Tuning a helical minibinder against a haloacid dehalogenase superfamily enzyme

The starting design is an 80-residue minibinder with two helices joined by a loop, and the models find no reliable way to seat it on its target. That target is a haloacid dehalogenase superfamily enzyme of subfamily IA from Eubacterium cellulosolvens, possibly just one domain of it. Every effect on binding is judged from computed models of the complex and their interfaces, so neither structures nor outcomes are measured.

Target sequence: MNNKTIPTDGIIFDVDGTLWDSTSIVADAWNKILRREFPEGVHIHHPGGNSDSPLLSADDLKKEFGKPLEDIIADLLPELSVQQQEDLMEKWYLAEDEALEEHAPAAFTGLEETLKVLRDQNYPLYIVSNCQAGYIETFLAATSLEDYFEDHLCPGDTDLLKADNIRLIAEKHNLKKAVYIGDIQNDCNAAREAGKVLAAADPRAGISFIWAAYGFGEVDAPDSVLMDIRELPELIRPAE

Starting binder sequence: MTEEEERKEALREIRKLLKAYRKSITQIDIANVFIRVYLARNGLLTEEREEAFESLFAFFQKKKKQILRKLRRISELLAQ

Folding the sequences together gives this model.
């Protein structure tokens, strides 16, 4: 008996691992900076532990994405000083932005088809992602999906945590039964925290979490599981 | 540093400043949300106050859309 749908008055998406996979292009962009800044090489602490490559891989980034970039740098390059990490972070942001503007990946198969169905069912659509300012705009321009989404926020724009940005989208657009779609545990945790803050002000308000199981990570106790983006309309129903 | 490298560095700096520009726009957007929330939660809305604030918010949303469109065009030109 797993046909229960989630009452929904707005859908908020993560980007990386949920809507597209940018990890190969971003790894290449970050590696260009590493080669330039450390021509003698640099030791990379690969999260899988089975590589001694002086270069990052897409798989490294899949295991790191969702964290703030400062945490990613500390995980991958722990031998760099704090100053070196800060300098590298700025250069990596610029390099990835340039690379995605020139050579963006495609959205996941079936995404636009699904967004059309959701729009035809009158669900408003939003994006909240842990990313630098401009990243979401780059995603939307590269995929030609800008017209489907009513609003978006990220820490680069707000200097707030993911949970705060999810809550702000819900408050700004008067959503009482929003659903957050993400692919890692941090997404679920952020949605739960946002829902707690909303419910404190209005007990009828909340945020549900749907795990995009096709993405980069694993989630404990999601409200529902999305095995393919095209299945999303079947997991939700209009909030009364 | 070559002339081409200097030009790329200048473009990186301009893009950084344009991100700061976008961040400022978002901070106003956030302020508008908090104003609406505080007015509603503290029983401070009157019909006249609501009309005036919603007029300001609508005006800002129109300008925000125009500015973001111009910034998108600028970003496209800088990528050439």

All mutations are in the binder. Each design is built on and compared with the current lead, initially the starting design.

Problem: What happens when Lys23, in the first helix, is mutated to Arg?

Solution: Computed binding stays about level, and the mutation is set aside. The swap keeps a long, positive side chain, and neither version docks convincingly enough to compare contacts.

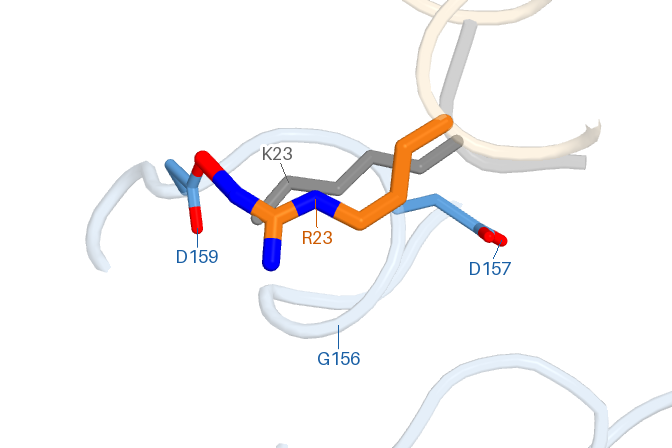
Lys23 to Arg near the target's Gly156, Asp157 and Asp159, with the old side chain in gray, the new one in orange and target residues in blue. Here and below, any dashes link polar atoms that lie close in one sampled model; the description keeps to bonds found in a majority of the models.

Problem: How does Val33 to Ile, also in the first helix, fare?

Solution: It gives a predicted loss and is dropped. Ile adds a carbon to a branched, nonpolar side chain, but with the placement uncertain before and after, contacts cannot explain the result.

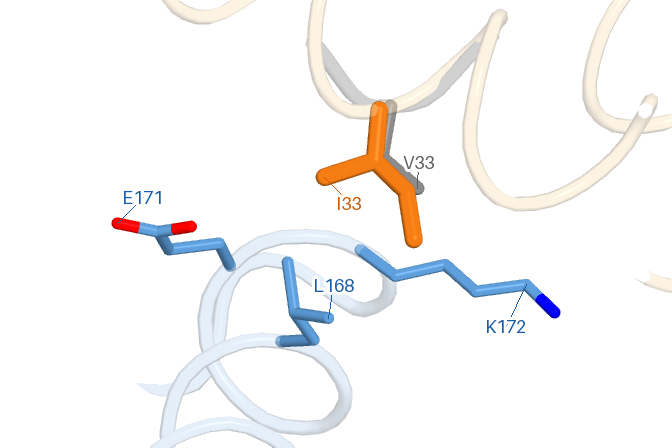
Val33 to Ile, with the target's Leu168, Glu171 and Lys172.

Problem: What follows from Lys19 to Ser, Arg22 to Pro and Arg41 to Lys, all in the first helix?

Solution: Computed binding goes down, so the starting design remains the current lead. There is still no dependable pose. Proline tends to disrupt helices and the design sheds positive charge, so either might contribute.

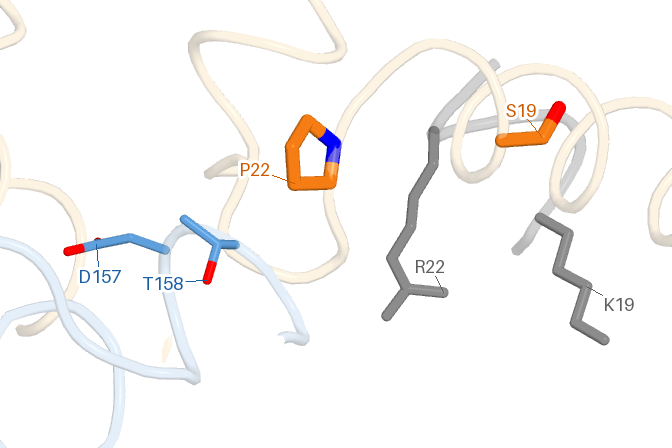
Lys19 to Ser and Arg22 to Pro, with the old binder laid onto the new pose beside the target's Asp157 and Thr158.

Problem: What does Leu11 to Lys, early in the first helix, do?

Solution: The result is a predicted gain, and this design becomes the current lead. The binder now settles into a defined position, although Lys11 has no consistent contact with the target. The effect may be indirect, perhaps because a charged side chain suits an exposed position better than a greasy one.

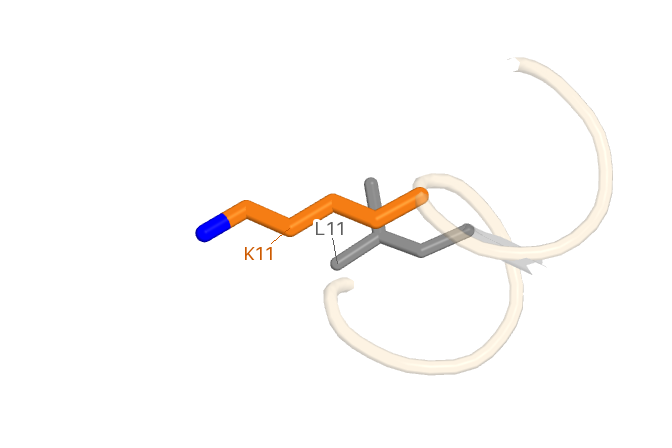
Leu11 to Lys, with no target residue close enough to be drawn.

Problem: Does Ile35 to Leu, farther along that helix, matter?

Solution: Computed binding goes up, and Leu35 is carried forward. Neither side chain reliably touches the target, and the binder's Arg36 even loses a hydrogen bond to the backbone of the target's Lys172. Contacts do not explain the gain, though Leu generally fits helices better than Ile.

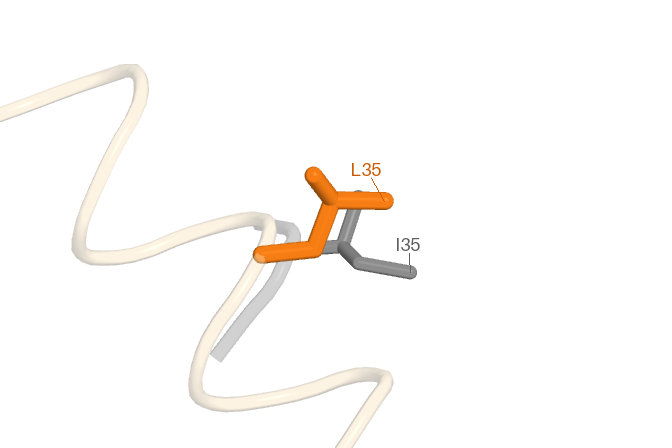
Ile35 to Leu, with no target residue near enough to appear.

Problem: How do Lys23 to Arg, Thr26 to Ala and Gln27 to Lys work together in the middle of the first helix?

Solution: They bring a predicted loss and are discarded. Arg23 keeps the salt bridge to the target's Asp159 and trades packing on Asp157 for packing and a backbone hydrogen bond at Gly156. Ala26 rests on Asp157 as Thr did. Gln27, however, hydrogen-bonded to the target backbone at Asp157 and Thr158, and Lys27 holds on to nothing.

The binder's Ile30 also leaves the target's Leu168. New contacts from the binder's Arg22, Arg36 and Gln61 apparently do not compensate. Losing the glutamine's amide is a plausible cause, though it is not tested alone.

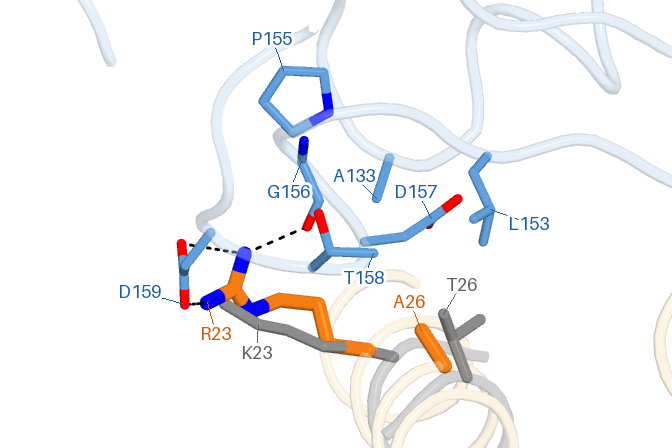
Lys23 to Arg and Thr26 to Ala, with target residues including Gly156, Asp157, Thr158 and Asp159.

Problem: What comes of Lys23 to Asn combined with Arg72 to Leu in the second helix?

Solution: Computed binding goes down sharply, and the current lead stands. The models can no longer place the binder reliably. Lys23 lay against the target's Asp157 and paired with Asp159, a role for which Asn lacks the reach and charge. Arg72 had no stable contact, but removing its charge may matter too.

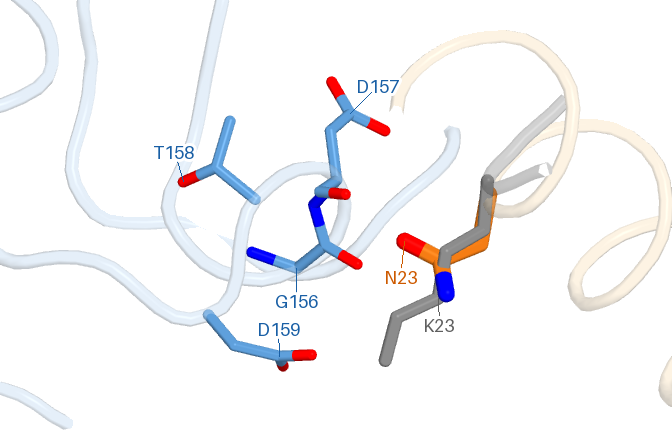
Lys23 to Asn beside the target's Gly156, Asp157, Thr158 and Asp159.

Problem: What is the effect of Asp29 to Tyr and Ile30 to Phe in the first helix, with Lys65 to Glu in the second?

Solution: A large predicted loss follows, and none is kept. The docking becomes uncertain. Asp29 formed a salt bridge with the target's Lys172, which Tyr cannot replace, and Ile30 packed against Thr158 and Leu168, where a ring may be too bulky. Lys65 had no regular partner, but reversing its charge could also hurt near this acidic surface.

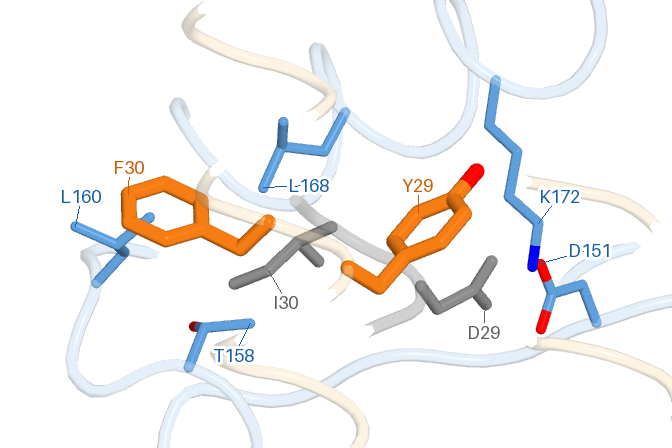
Ile30 to Phe and Asp29 to Tyr, with target residues including Asp151, Thr158, Leu168 and Lys172.

Problem: How does the binder respond to Thr26 to Asn, plus Glu54 to Gly in the second helix?

Solution: Computed binding goes down steeply, leaving the current lead in place. The defined pose disappears. Thr26 packed against the target's Asp157, and the more polar Asn may fit poorly there. Glu54 had no lasting contact, but flexible glycine could weaken its helix.

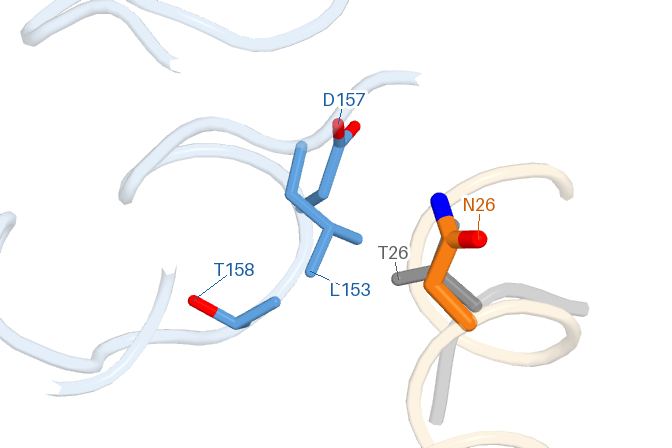
Thr26 to Asn, with the target's Leu153, Asp157 and Thr158.

Problem: What about Arg12 to His and Asp29 to His in the first helix, with Gln61 to Phe in the second?

Solution: This is a large predicted loss, and the design is dropped. No trustworthy placement survives. Arg12 paired with the target's Glu98 and Asp29 with Lys172, and mostly neutral histidine is a poor substitute in either salt bridge. Gln61 only grazed Lys172. The lost charge pairs are likely suspects, but the effects cannot be separated.

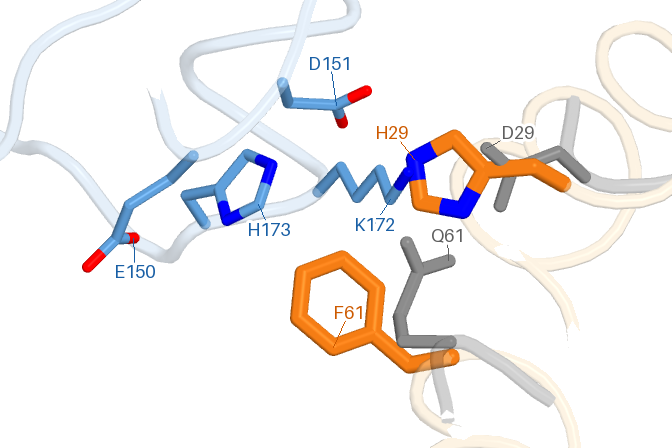
Asp29 to His and Gln61 to Phe, with the variant laid onto the earlier design's pose beside the target's Glu150, Asp151, Lys172 and His173.

Problem: Where do Arg41 to Ala, late in the first helix, and Gln61 to Arg lead?

Solution: Computed binding goes down, so neither is retained. Arg41 brushed the target's Glu171 and Ala201, and Gln61 brushed Lys172, while their replacements make no consistent contact. The binder's Ile30 also slips off the target's Leu168, which may matter more than those faint touches.

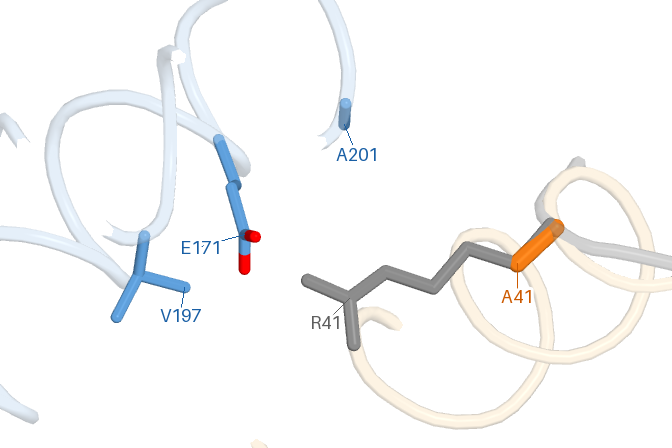
Arg41 to Ala near the target's Glu171, Val197 and Ala201.

Problem: What results from Phe34 to Ile in the first helix and Thr46 to Ala in the connecting loop?

Solution: The pair earns a predicted gain and joins the current lead. Phe34 packed on the target's Leu168, which Ile34 only skims, while the binder's Ile30 picks up packing on Leu153. Position 46 stays out of steady contact. A smaller residue at 34 may let the helix settle better, though the loop mutation could share the credit.

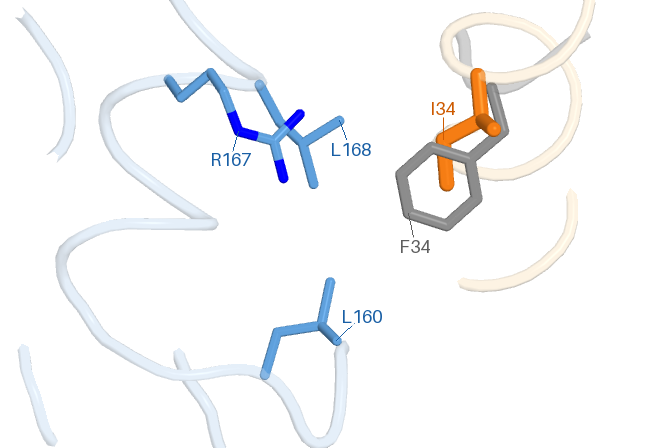
Phe34 to Ile, with the target's Leu160, Arg167 and Leu168.

Problem: How do Arg22 to Tyr and Val37 to Thr, both in the first helix, play out?

Solution: Computed binding goes up, and both are carried forward. Arg22 hardly reached the target's Glu137, whereas Tyr22 packs against Glu137 and His152 and hydrogen-bonds to His152. A ring with a polar tip seems suited to this spot, although it is not tested separately. Thr37 gives up most of the valine's contact with the target's Glu171.

The whole binder also shifts. Its Arg15 gains a salt bridge to the target's Asp97, packing on Glu101 and a hydrogen bond to Thr138. Meanwhile, the binder's Arg12, Lys16 and Lys19 lose contacts with the target's Glu98, Leu94 and Ala133, respectively.

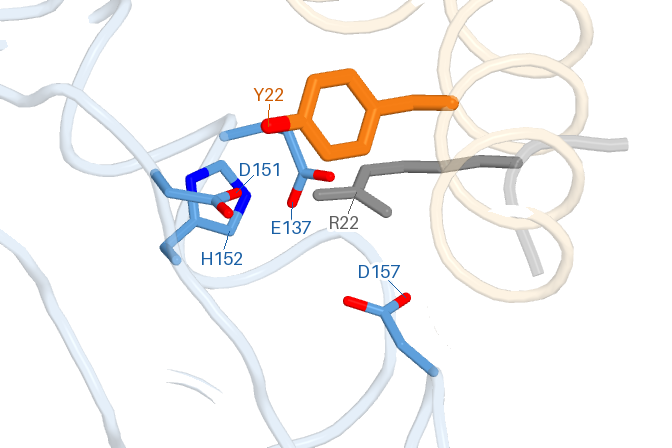
Arg22 to Tyr among the target's Glu137, Asp151, His152 and Asp157.

Problem: What do Thr2 to Ser, near the chain's start, Lys23 to Arg and Asp29 to Glu do together?

Solution: They yield a predicted gain and form the new current lead. Position 2 has no regular contact either way. Arg23 keeps the lysine's hydrogen bond to the target's Gly156 backbone but packs on Ala133 instead of Asp157. Glu29 preserves the salt bridge to the target's Lys172, along with an unfavorable closeness to Asp151.

The binder's Arg12 and Arg41 gain salt bridges to the target's Glu98 and Glu171, respectively, which may explain the improvement. Arg23 made little difference alone and featured in an earlier predicted loss, so it cannot simply take the credit.

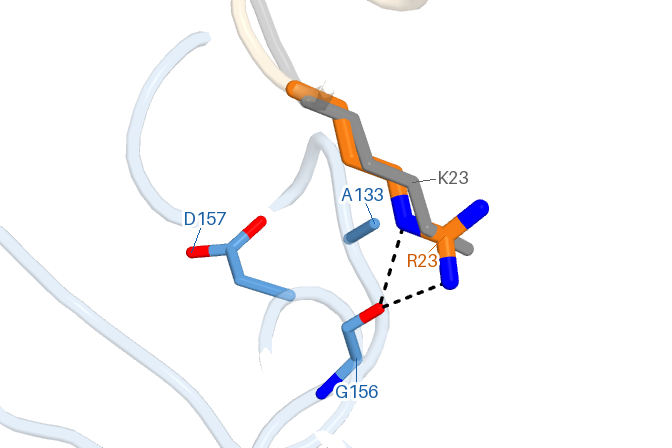
Lys23 to Arg, with the target's Ala133, Gly156 and Asp157.

Problem: What is the outcome of Gln27 to Arg and Arg41 to Lys, with Leu68 to Tyr in the second helix?

Solution: Computed binding goes down, and all three are left behind. Arg27 loses the hydrogen bond to the target's Asp157 backbone, and Lys41 loses the salt bridge to Glu171. Tyr68 keeps the leucine's packing on the target's Glu137, Leu140, Glu146 and His152 and adds a hydrogen bond to His152.

The binder's Arg23 trades its bond to the target's Gly156 for packing on Asp157, and its Arg69 parts from the target's Asp147. The lost polar links probably outweigh anything the tyrosine adds.

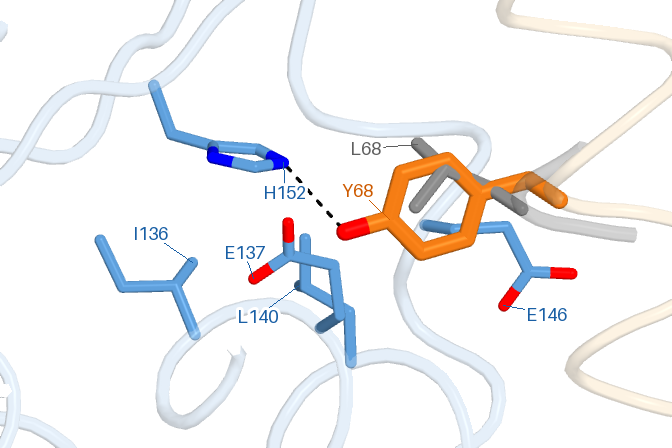
Leu68 to Tyr, with the target's Ile136, Glu137, Leu140, Glu146 and His152.

Problem: What does Arg72 to Lys, in the second helix, change?

Solution: Computed binding is about the same, and the current lead keeps Arg72. Lys retains the salt bridge to the target's Glu146 but not the packing on Ala141, Ser144 and Glu146. The binder's Arg15, Leu68 and Ser75 also lose contacts with the target's Glu101, His152 and Ala141, respectively. The positive charge may be what matters most here.

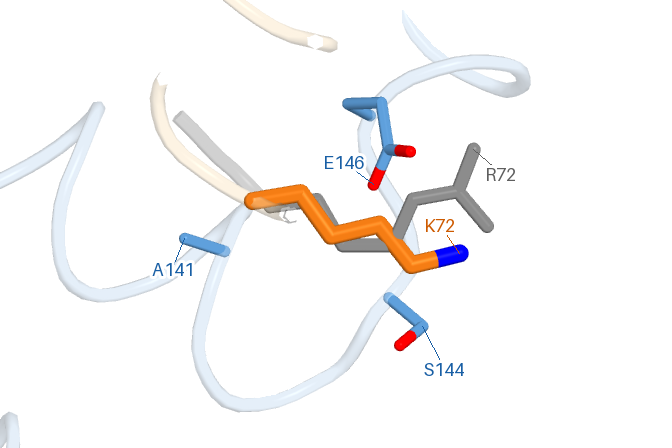
Arg72 to Lys beside the target's Ala141, Ser144 and Glu146.

The best design overall carries Thr2 to Ser, Leu11 to Lys, Arg22 to Tyr, Lys23 to Arg, Asp29 to Glu, Phe34 to Ile, Ile35 to Leu, Val37 to Thr and Thr46 to Ala. It shows a large predicted gain over the start, and its interface is modelled with confidence.

Final binder sequence: MSEEEERKEAKREIRKLLKAYYRSITQIEIANVILRTYLARNGLLAEEREEAFESLFAFFQKKKKQILRKLRRISELLAQ

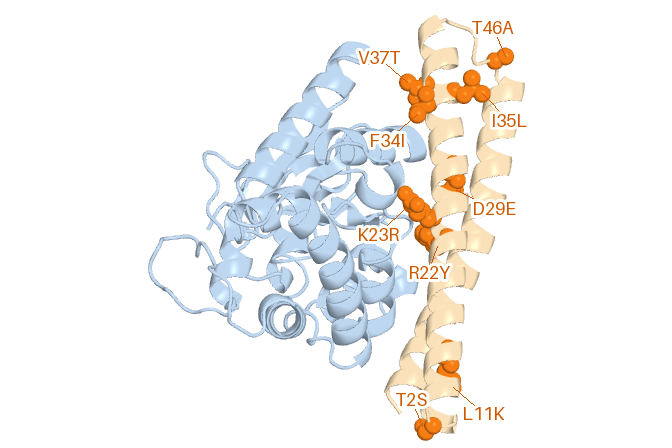
The whole final complex, with the target in pale blue, the binder in pale orange and side chains that differ from the start as orange spheres.

Against this largely acidic surface, the predictions favor long, positive binder side chains. Arg12, Arg15 and Lys19 meet the target patch formed by Asp97, Glu98, Glu101 and Glu102, and Arg41 pairs with the target's Glu171. From the second helix, Lys64, Arg69 and Arg72 pair with the target's Asp151, Asp147 and Glu146, respectively. Position 29 is the exception, where an acidic side chain complements the target's Lys172.

Between the charges, the models favor close packing and hydrogen bonds. The binder's Tyr22 and Leu68 lie against the target's Glu137 and His152, Thr26 against Asp157, Ile30 against Leu153 and Leu168, and Val33 against Glu171 and Lys172. The binder's Arg23, Gln27, Arg36, Gln61 and Lys65 hydrogen-bond to the target backbone.

The predictions argue against replacing Gln27 with a positive residue, shortening Arg41, removing the charge at 12, 23 or 29, enlarging Ile30 or Val33, and putting proline or glycine in the helices. Most of these warnings come from combined mutations, so they remain inferences. Positions away from the interface also deserve attention, since Lys11 and Leu35 each raise computed binding without a steady contact of their own.